# Nanobody substitutions at the surface of a Rieske domain

The binder covered a surface made of strands, a short helix and adjoining loops, where hydrophobic side chains lay among charged groups and accessible backbone. The target was a Rieske domain-containing protein from Sulfolobaceae, and the binder was a 116-residue nanobody. All structures and outcomes described here were computational predictions, untested by experiment.

Target sequence: MAPVKKVKLCNISDVNEGDIKGFRIENRSLIVIKVKNKIYVYDALCTHRNCNLARMGILKDNKIVCTCHESEFDIETGKPVNGLARKPLTKYEFVIEDNTISVIIP

Starting nanobody: EVKLVESGGGLVQPGGSLRLSCAASGSISSFLLVGWYRQTPGKQRDLVADIFSRGRKSYGDSVKGRFTISRDNTKNTVYLQMNSLKPEDTAVYYCYGQGAGKRPYWGQGTQVTVSS

Predicted structure:
């Protein structure tokens, strides 16, 4: 079994419905999103020009909107759906144990 | 916490104009997106206009060419200039603002009525 690193981020109650919450873990910048009581974890950098979604992102019309150049991504898949970005946001695997969100880092 | 207060609503004749204002209790410059929605009874809120912090504007199809949104960060205010008003523009108009990674803040609404 190949070793993976599990890094604790926060309690699920620390992320509010409709928020984008930023984290910095071991020189990685991540965002955690809660929508309709579901958790999504992505790299924080917009794939157009690496704008940080923790500072420049909003959730609007069920999309992640990067306000730097207005690229839009599907919340559930991270795929670009409008604007200049051509690649999906990098999705991180995570687990929820005892209401704690932990990210899986290769 | 930011509070948004709308003003400028009222009764106006068809073809007339109104200017709505939305004053923020906090700094409006901290919002990445500010704008206006409207709602008629029994219907969902519809986008009227919004403006990003970088200045790009969007409008609902039914108001393009008649309404203009602007923001004045020094006065902490968002404006909606409504020209060539029609009876179908009758609605409660809500200001909203959205900061980085946060849910929108909403005002309490101002009534606009377009009638003879």
């Amino acid at each position: 079994m190949a070793p993976v690193k599990k890094v604790k981020l926060c309690n699920i109650s620390d992320v509010n419905e409709g928020d984008i919450k930023g984290f910095r873990i071991e020189n990685r910048s991540l965002i955690v999103i809660k929508v309709k009581n579901k958790i999504y974890v992505y790299d924080a950098l917009c794939t157009h020009r690496n704008c940080n979604l923790a500072r420049m992102g909003i959730l609007k019309d069920n999309k992640i909107v990067c306000t730097c150049h207005e690229s839009e991504f599907d919340i559930e898949t991270g795929k670009p759906v409008n604007g200049l970005a051509r690649k999906p946001l990098t999705k991180y695997e995570f687990v929820i144990e005892d209401n704690t969100i932990s990210v899986i880092i290769p | 916490e930011v509070k948004l207060v709308e003003s400028g609503g009222g009764l106006v004749q068809p073809g007339g104009s109104l200017r709505l204002s939305c004053a923020a209790s906090g700094s409006i410059s901290s919002f990445l997106l500010v704008g206006w929605y409207r709602q008629t009874p029994g219907k969902q809120r519809d986008l009227v206009a919004d403006i990003f912090s970088r200045g790009r504007k969007s409008y609902g199809d039914s108001v393009k060419g008649r309404f203009t949104i602007s923001r004045d960060n020094t006065k902490n205010t968002v404006y909606l200039q409504m020209n060539s008003l029609k009876p179908e523009d009758t609605a409660v108009y809500y200001c909203y603002g959205q900061g980085a990674g946060k849910r929108p803040y909403w005002g309490q609404g101002t009534q606009v009525t377009v009638s003879s």

Residues are numbered sequentially along each chain, without an antibody numbering scheme. All substitutions were in the binder, and each trial was made on and compared with the running best, initially the starting design.

## Contacts across the binding loops

Trial 1 combined L32I+F52K+Y96D+A100Y. In CDR1, L32 had rested on target M56, I58 and T67, and in CDR2, F52 on target T67 and E70. In CDR3, Y96 had grazed target K60 and A100 had met target R55. The predicted effect was strongly negative, and no reliable binding pose emerged. Losing the ring at 52 or crowding the helix at 100 may have contributed.

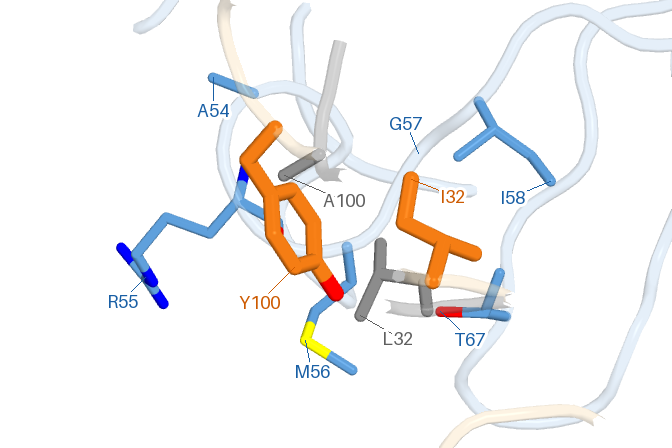
L32I and A100Y overlaid on the earlier pose near target R55, M56, I58 and T67, with old side chains in gray, new ones in orange and target residues in blue. Only one of the repeated predictions is pictured each time, with dashes for its possible hydrogen bonds; the text follows the consensus of the predictions, so the two can differ.

Trial 2 introduced L32N+L33S+Y96V+G101F. Besides L32 and Y96, it changed L33, which lay on target I58 and K60, and G101, whose backbone hydrogen-bonded to that of target I20 and G57. The variant ranked far lower and could not be placed with confidence. Small polar residues probably covered I58 poorly, and phenylalanine may not have fitted where glycine approached so closely.

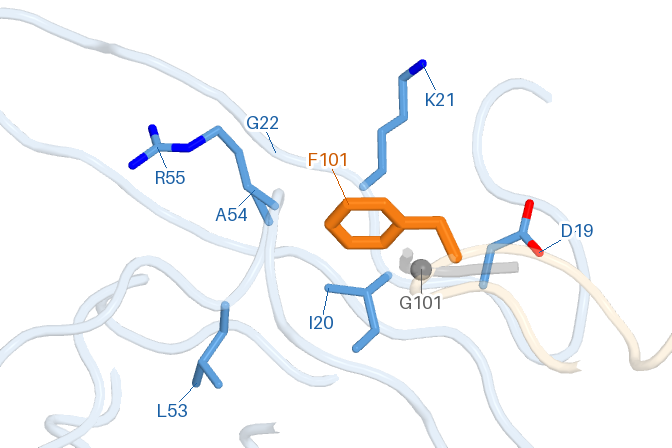
G101F overlaid on the earlier pose near target D19, I20, A54 and R55.

In trial 3, F52Y+G101I altered the ring over target T67 and E70 and the glycine paired with target I20 and G57. The pair was predicted to be harmful. Y52 now lay on target I58, V65 and T67, while I101 made no stable contact. Binder K102 gained hydrogen bonds to the backbone of target R55 and G57, but Q98, A100 and R103 each lost an interaction. This rearrangement suggested that CDR3 could not hold its position with a branched residue at 101.

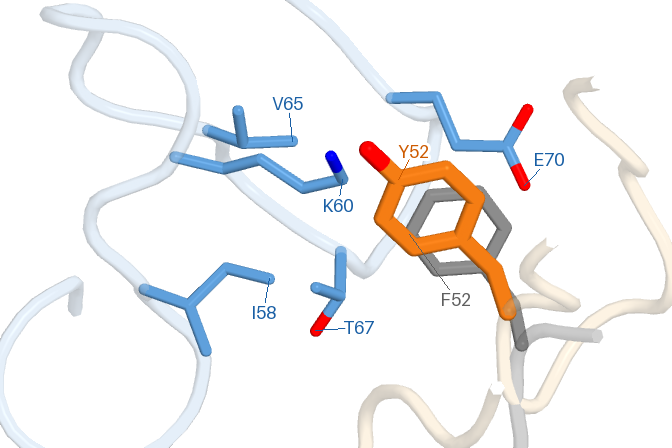
F52Y with target I58, K60, V65, T67 and E70.

Trial 4 applied L32P+R54Y+R56Y+R103V. L32 had covered the patch around target I58, R54 had hydrogen-bonded to the backbone of target C68, and R56 had formed a salt bridge with target E70. R103 had touched target E17 and G18 and bonded to the E17 backbone. The design came out far behind in the prediction, without a dependable pose. Removing three arginines together plausibly cost too many polar anchors, and proline may have distorted CDR1.

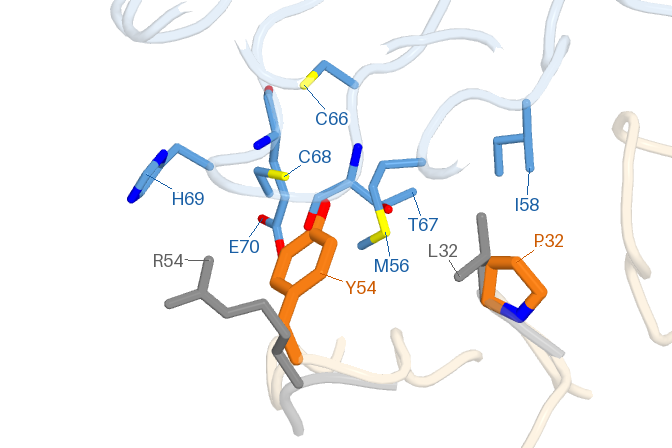
L32P and R54Y overlaid on the earlier pose near target M56, I58, T67 and C68.

Trial 5, R54T+R56G+Q98V+R103P, replaced the same arginines facing target C68, E70 and E17, along with Q98, which lay on target I58 and bonded to the backbone of target L59. The set was predicted to be severely damaging, and the binder's placement became uncertain. Hydrogen-bonding groups were shortened or removed in both CDR2 and CDR3, so no single cause could be assigned.

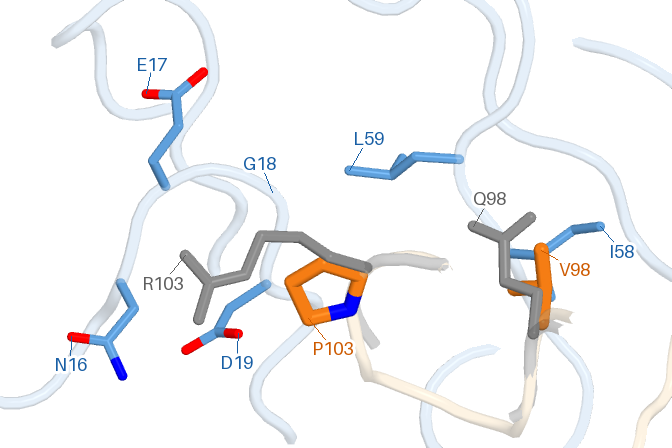
R103P and Q98V with target E17, G18, I58 and L59.

Trial 6 tested L32V+R103S, shortening the leucine on target M56, I58 and T67 and the arginine beside target E17 and G18. It ranked lower and gave no trustworthy pose. Both replacements may have offered too little surface to the target.

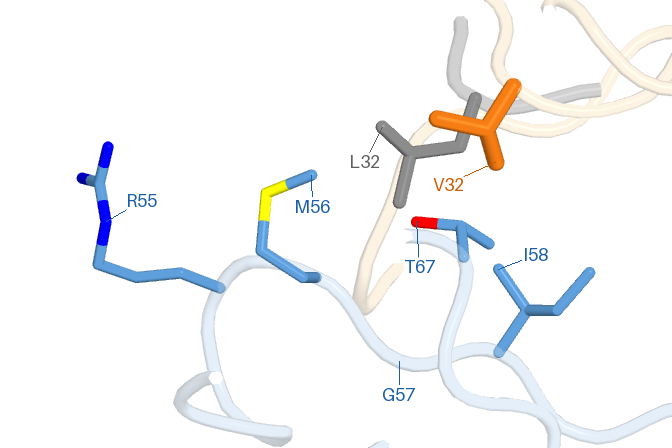
L32V with target M56, I58 and T67.

## The patch around target I58

Trial 7 paired L32K+G99L. L32 had sat on target M56, I58 and T67, whereas G99 had only brushed target I58. The predicted effect was positive, and this became the running best. K32 kept the leucine's partners, and L99 remained marginal. Elsewhere, F52 reached target V65, R56 added a salt bridge to target E72 and A100 met target M56, although R103 lost its bond to the target E17 backbone. Lysine can lay its hydrocarbon stem on such a patch while leaving its charge in water, but the gain could not be credited to either substitution alone.

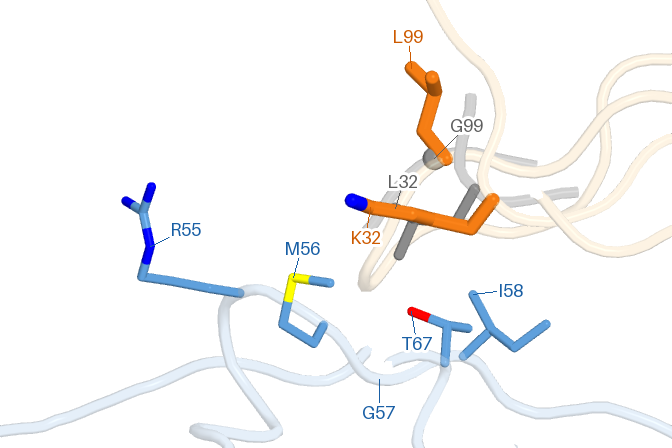
L32K and G99L with target R55, M56, I58 and T67.

In trial 8, K32M alone replaced the lysine lying on target M56, I58 and T67. It came out behind in the prediction. Methionine touched the same residues, but binder R56 lost its salt bridge to target E72 and A100 lost target M56. Lysine may have favored a better overall seating, for reasons the local contacts did not reveal.

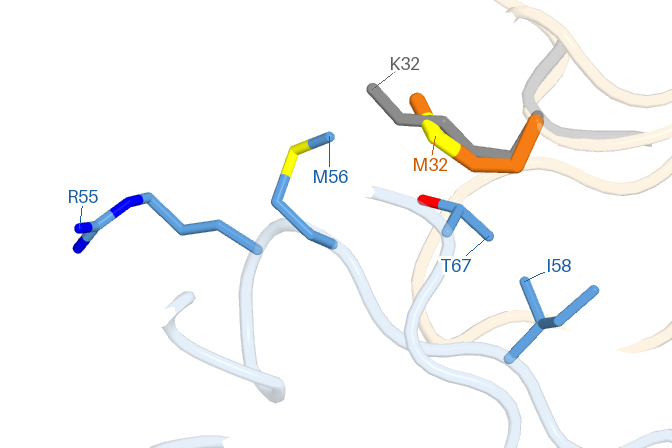
K32M with target R55, M56, I58 and T67.

## The surface from target K60 to E72

Trial 9 comprised L33R+F52Y+R54Q+K102R. L33 had contacted target I58 and K60, F52 target V65, T67 and E70, and R54 target C68, while K102 had skimmed target G18 and D19. The predicted effect was heavily negative, with no convincing pose. An arginine at 33, next to the positive target K60, was one plausible liability, and the loss of R54 was another.

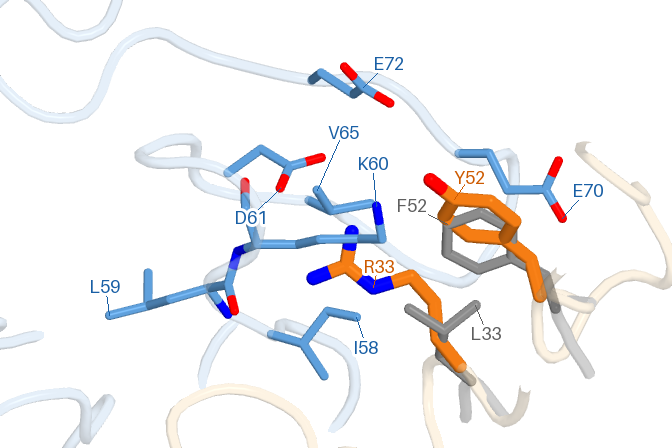
L33R and F52Y overlaid on the earlier pose near target I58, K60, V65 and E70.

Trial 10 made S30D+F52Y+R56S+S58K. Neither S30 nor S58 had touched the target consistently. F52 had covered target V65, T67 and E70, and R56 had formed salt bridges with target E70 and E72. The combination was predicted to be advantageous and became the running best. Y52 kept the ring's contacts, S56 hydrogen-bonded to target E70, and K58 took over the salt bridge to target E72. D30 stayed clear of the target, and A100 lost target M56. Dividing the two glutamates between separate partners may have helped, although no substitution was isolated.

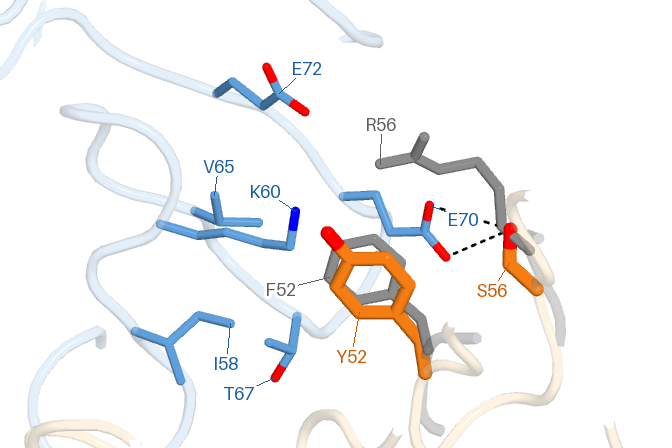
F52Y and R56S with target V65, T67, E70 and E72.

## The target loops bearing C68 and E17

Trial 11 introduced R54T+Q98M+L99W+K102R. R54 and Q98 had bonded to the backbone of target C68 and L59, respectively. L99 had lightly touched target I58, and K102 target G18 and D19. The variant ranked lower. Both hydrogen bonds disappeared, though M98 still lay on target I58, and W99 and R102 remained peripheral. Y52 lost target T67, while Y37 gained a bond to target D61 and A100 regained target M56. These gains apparently did not make up for the missing bonds to the backbone.

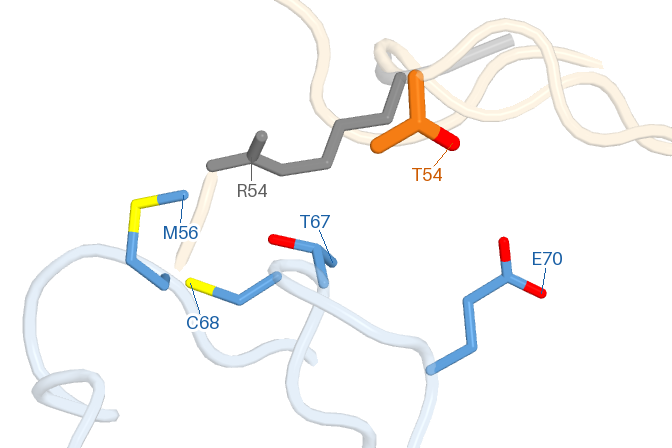
R54T with target M56, T67, C68 and E70.

Trial 12 tested R103P by itself, at the arginine lying against target E17 and G18. It came out ahead in the prediction and was carried forward as the running best. P103 touched only target G18, so added contact did not explain the gain. Proline restricts backbone motion and may have steadied CDR3. Its presence in trial 5 showed how a useful substitution could be masked by its companions.

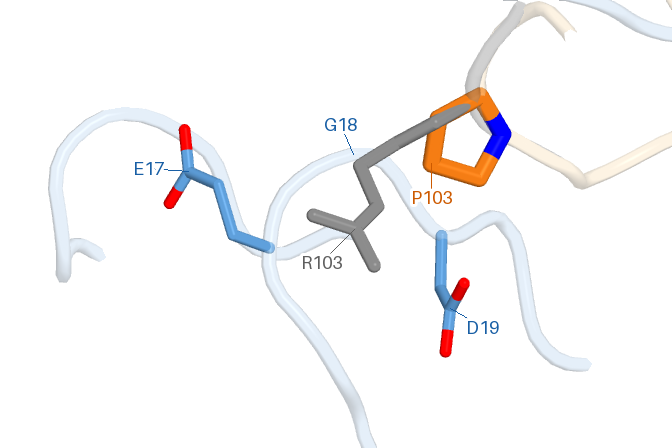
R103P with target E17, G18 and D19.

In trial 13, R54N+P103L changed the arginine bonded to the backbone of target C68 and the proline on target G18. The predicted effect was negative. N54 preserved that bond and added one to target E70, and L103 still touched target G18, but K32 lost target M56. Loss of proline's rigidity or of arginine's packing on C68 could have been responsible.

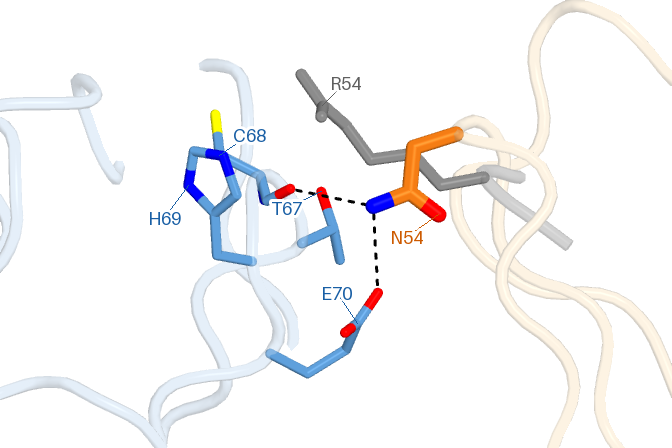
R54N with target T67, C68, H69 and E70.

## The target helix and neighboring loops

Trial 14 applied K32M to the updated running best, where the lysine still lay on target M56, I58 and T67. The substitution was again predicted to be harmful. M32 retained all three partners, and binder K58 gained a salt bridge to target E70. The contacts thus left the preference for lysine unexplained.

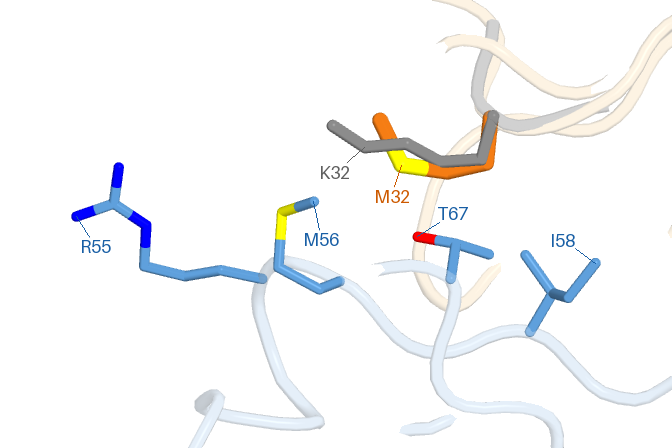
K32M beside target R55, M56, I58 and T67.

Trial 15 put K32I on the same patch of target M56, I58 and T67. It ranked lower. I32 no longer reached target I58 and A100 lost target R55, although Y37 bonded to target D61 and K58 paired with target E70. A short, branched side chain seemed less able to span the patch, and, like methionine, it lacked the charged tip.

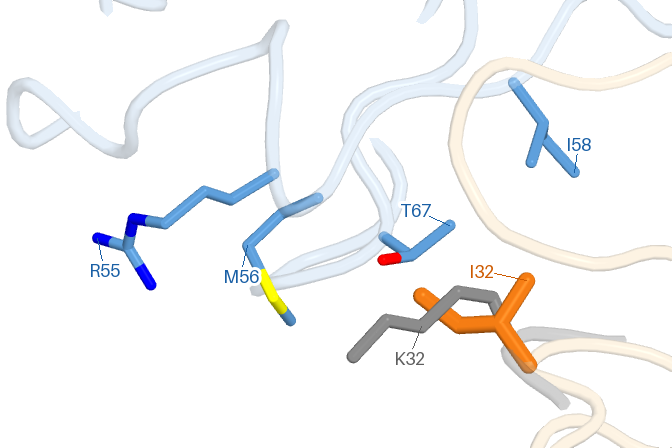
K32I with target R55, M56, I58 and T67.

Trial 16 combined R54W+L99Q+A100K+P103V. R54 had engaged target C68, L99 had grazed target I58, and A100 and P103 had rested on target R55 and G18, respectively. The design came out well behind in the prediction and had no reliable pose. Possible causes included repulsion between K100 and target R55, a bulky ring at 54 and a looser CDR3.

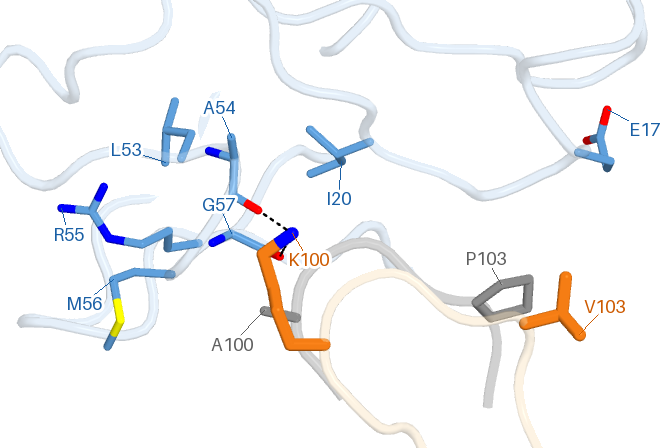
A100K and P103V overlaid on the earlier pose near target E17, I20, R55 and M56.

Trial 17, Y52N+P103R, replaced the tyrosine on target T67 and E70 and the proline on target G18. It was predicted to be highly damaging, and no pose was assigned with confidence. Because R103 had supported a pose in earlier designs, loss of the aromatic ring was the likelier main cause.

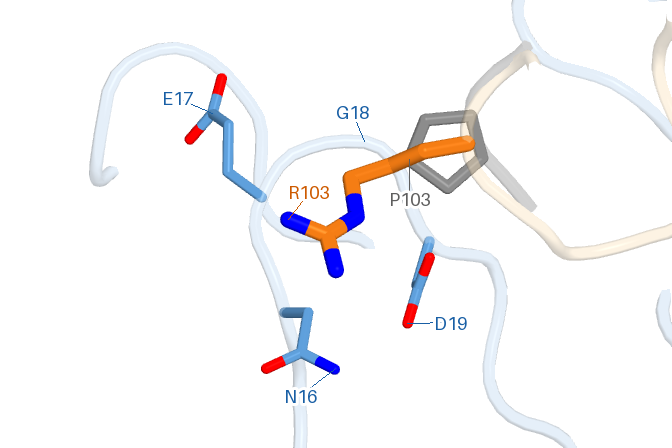
P103R with target N16, E17, G18 and D19.

## The complete interface

The best design overall came from trial 12 and carried S30D+L32K+F52Y+R56S+S58K+G99L+R103P. It ranked far higher than the start, and its predicted interface was of moderate confidence.

Final nanobody: EVKLVESGGGLVQPGGSLRLSCAASGSISDFKLVGWYRQTPGKQRDLVADIYSRGSKKYGDSVKGRFTISRDNTKNTVYLQMNSLKPEDTAVYYCYGQLAGKPPYWGQGTQVTVSS

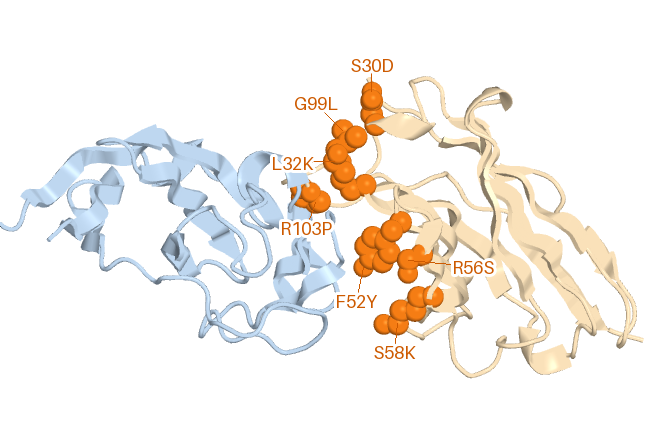
The final complex, with the target in pale blue, the binder in pale orange and side chains that differ from the start as orange spheres.

The predictions favored covering target I58 with binder K32, L33 and Q98, with lysine preferred to methionine or isoleucine at 32. They favored an aromatic ring at 52 over target T67 and E70, and a polar partner for E70, here S56, accompanied by K58 near the target glutamates. Binder D50 formed a salt bridge with target K60, but was never varied.

Target backbone supplied the other anchors: C68 for the side chain of R54, L59 for that of Q98, and I20 and G57 for the backbone of G101. In CDR3, the predictions favored small residues at 100 and 101 and proline at 103. They argued against bulk at 101, loss of the ring at 52, replacement of R54 or Q98, and positive charges facing target R55 or K60, although these cautions all rested on trials with several substitutions at once.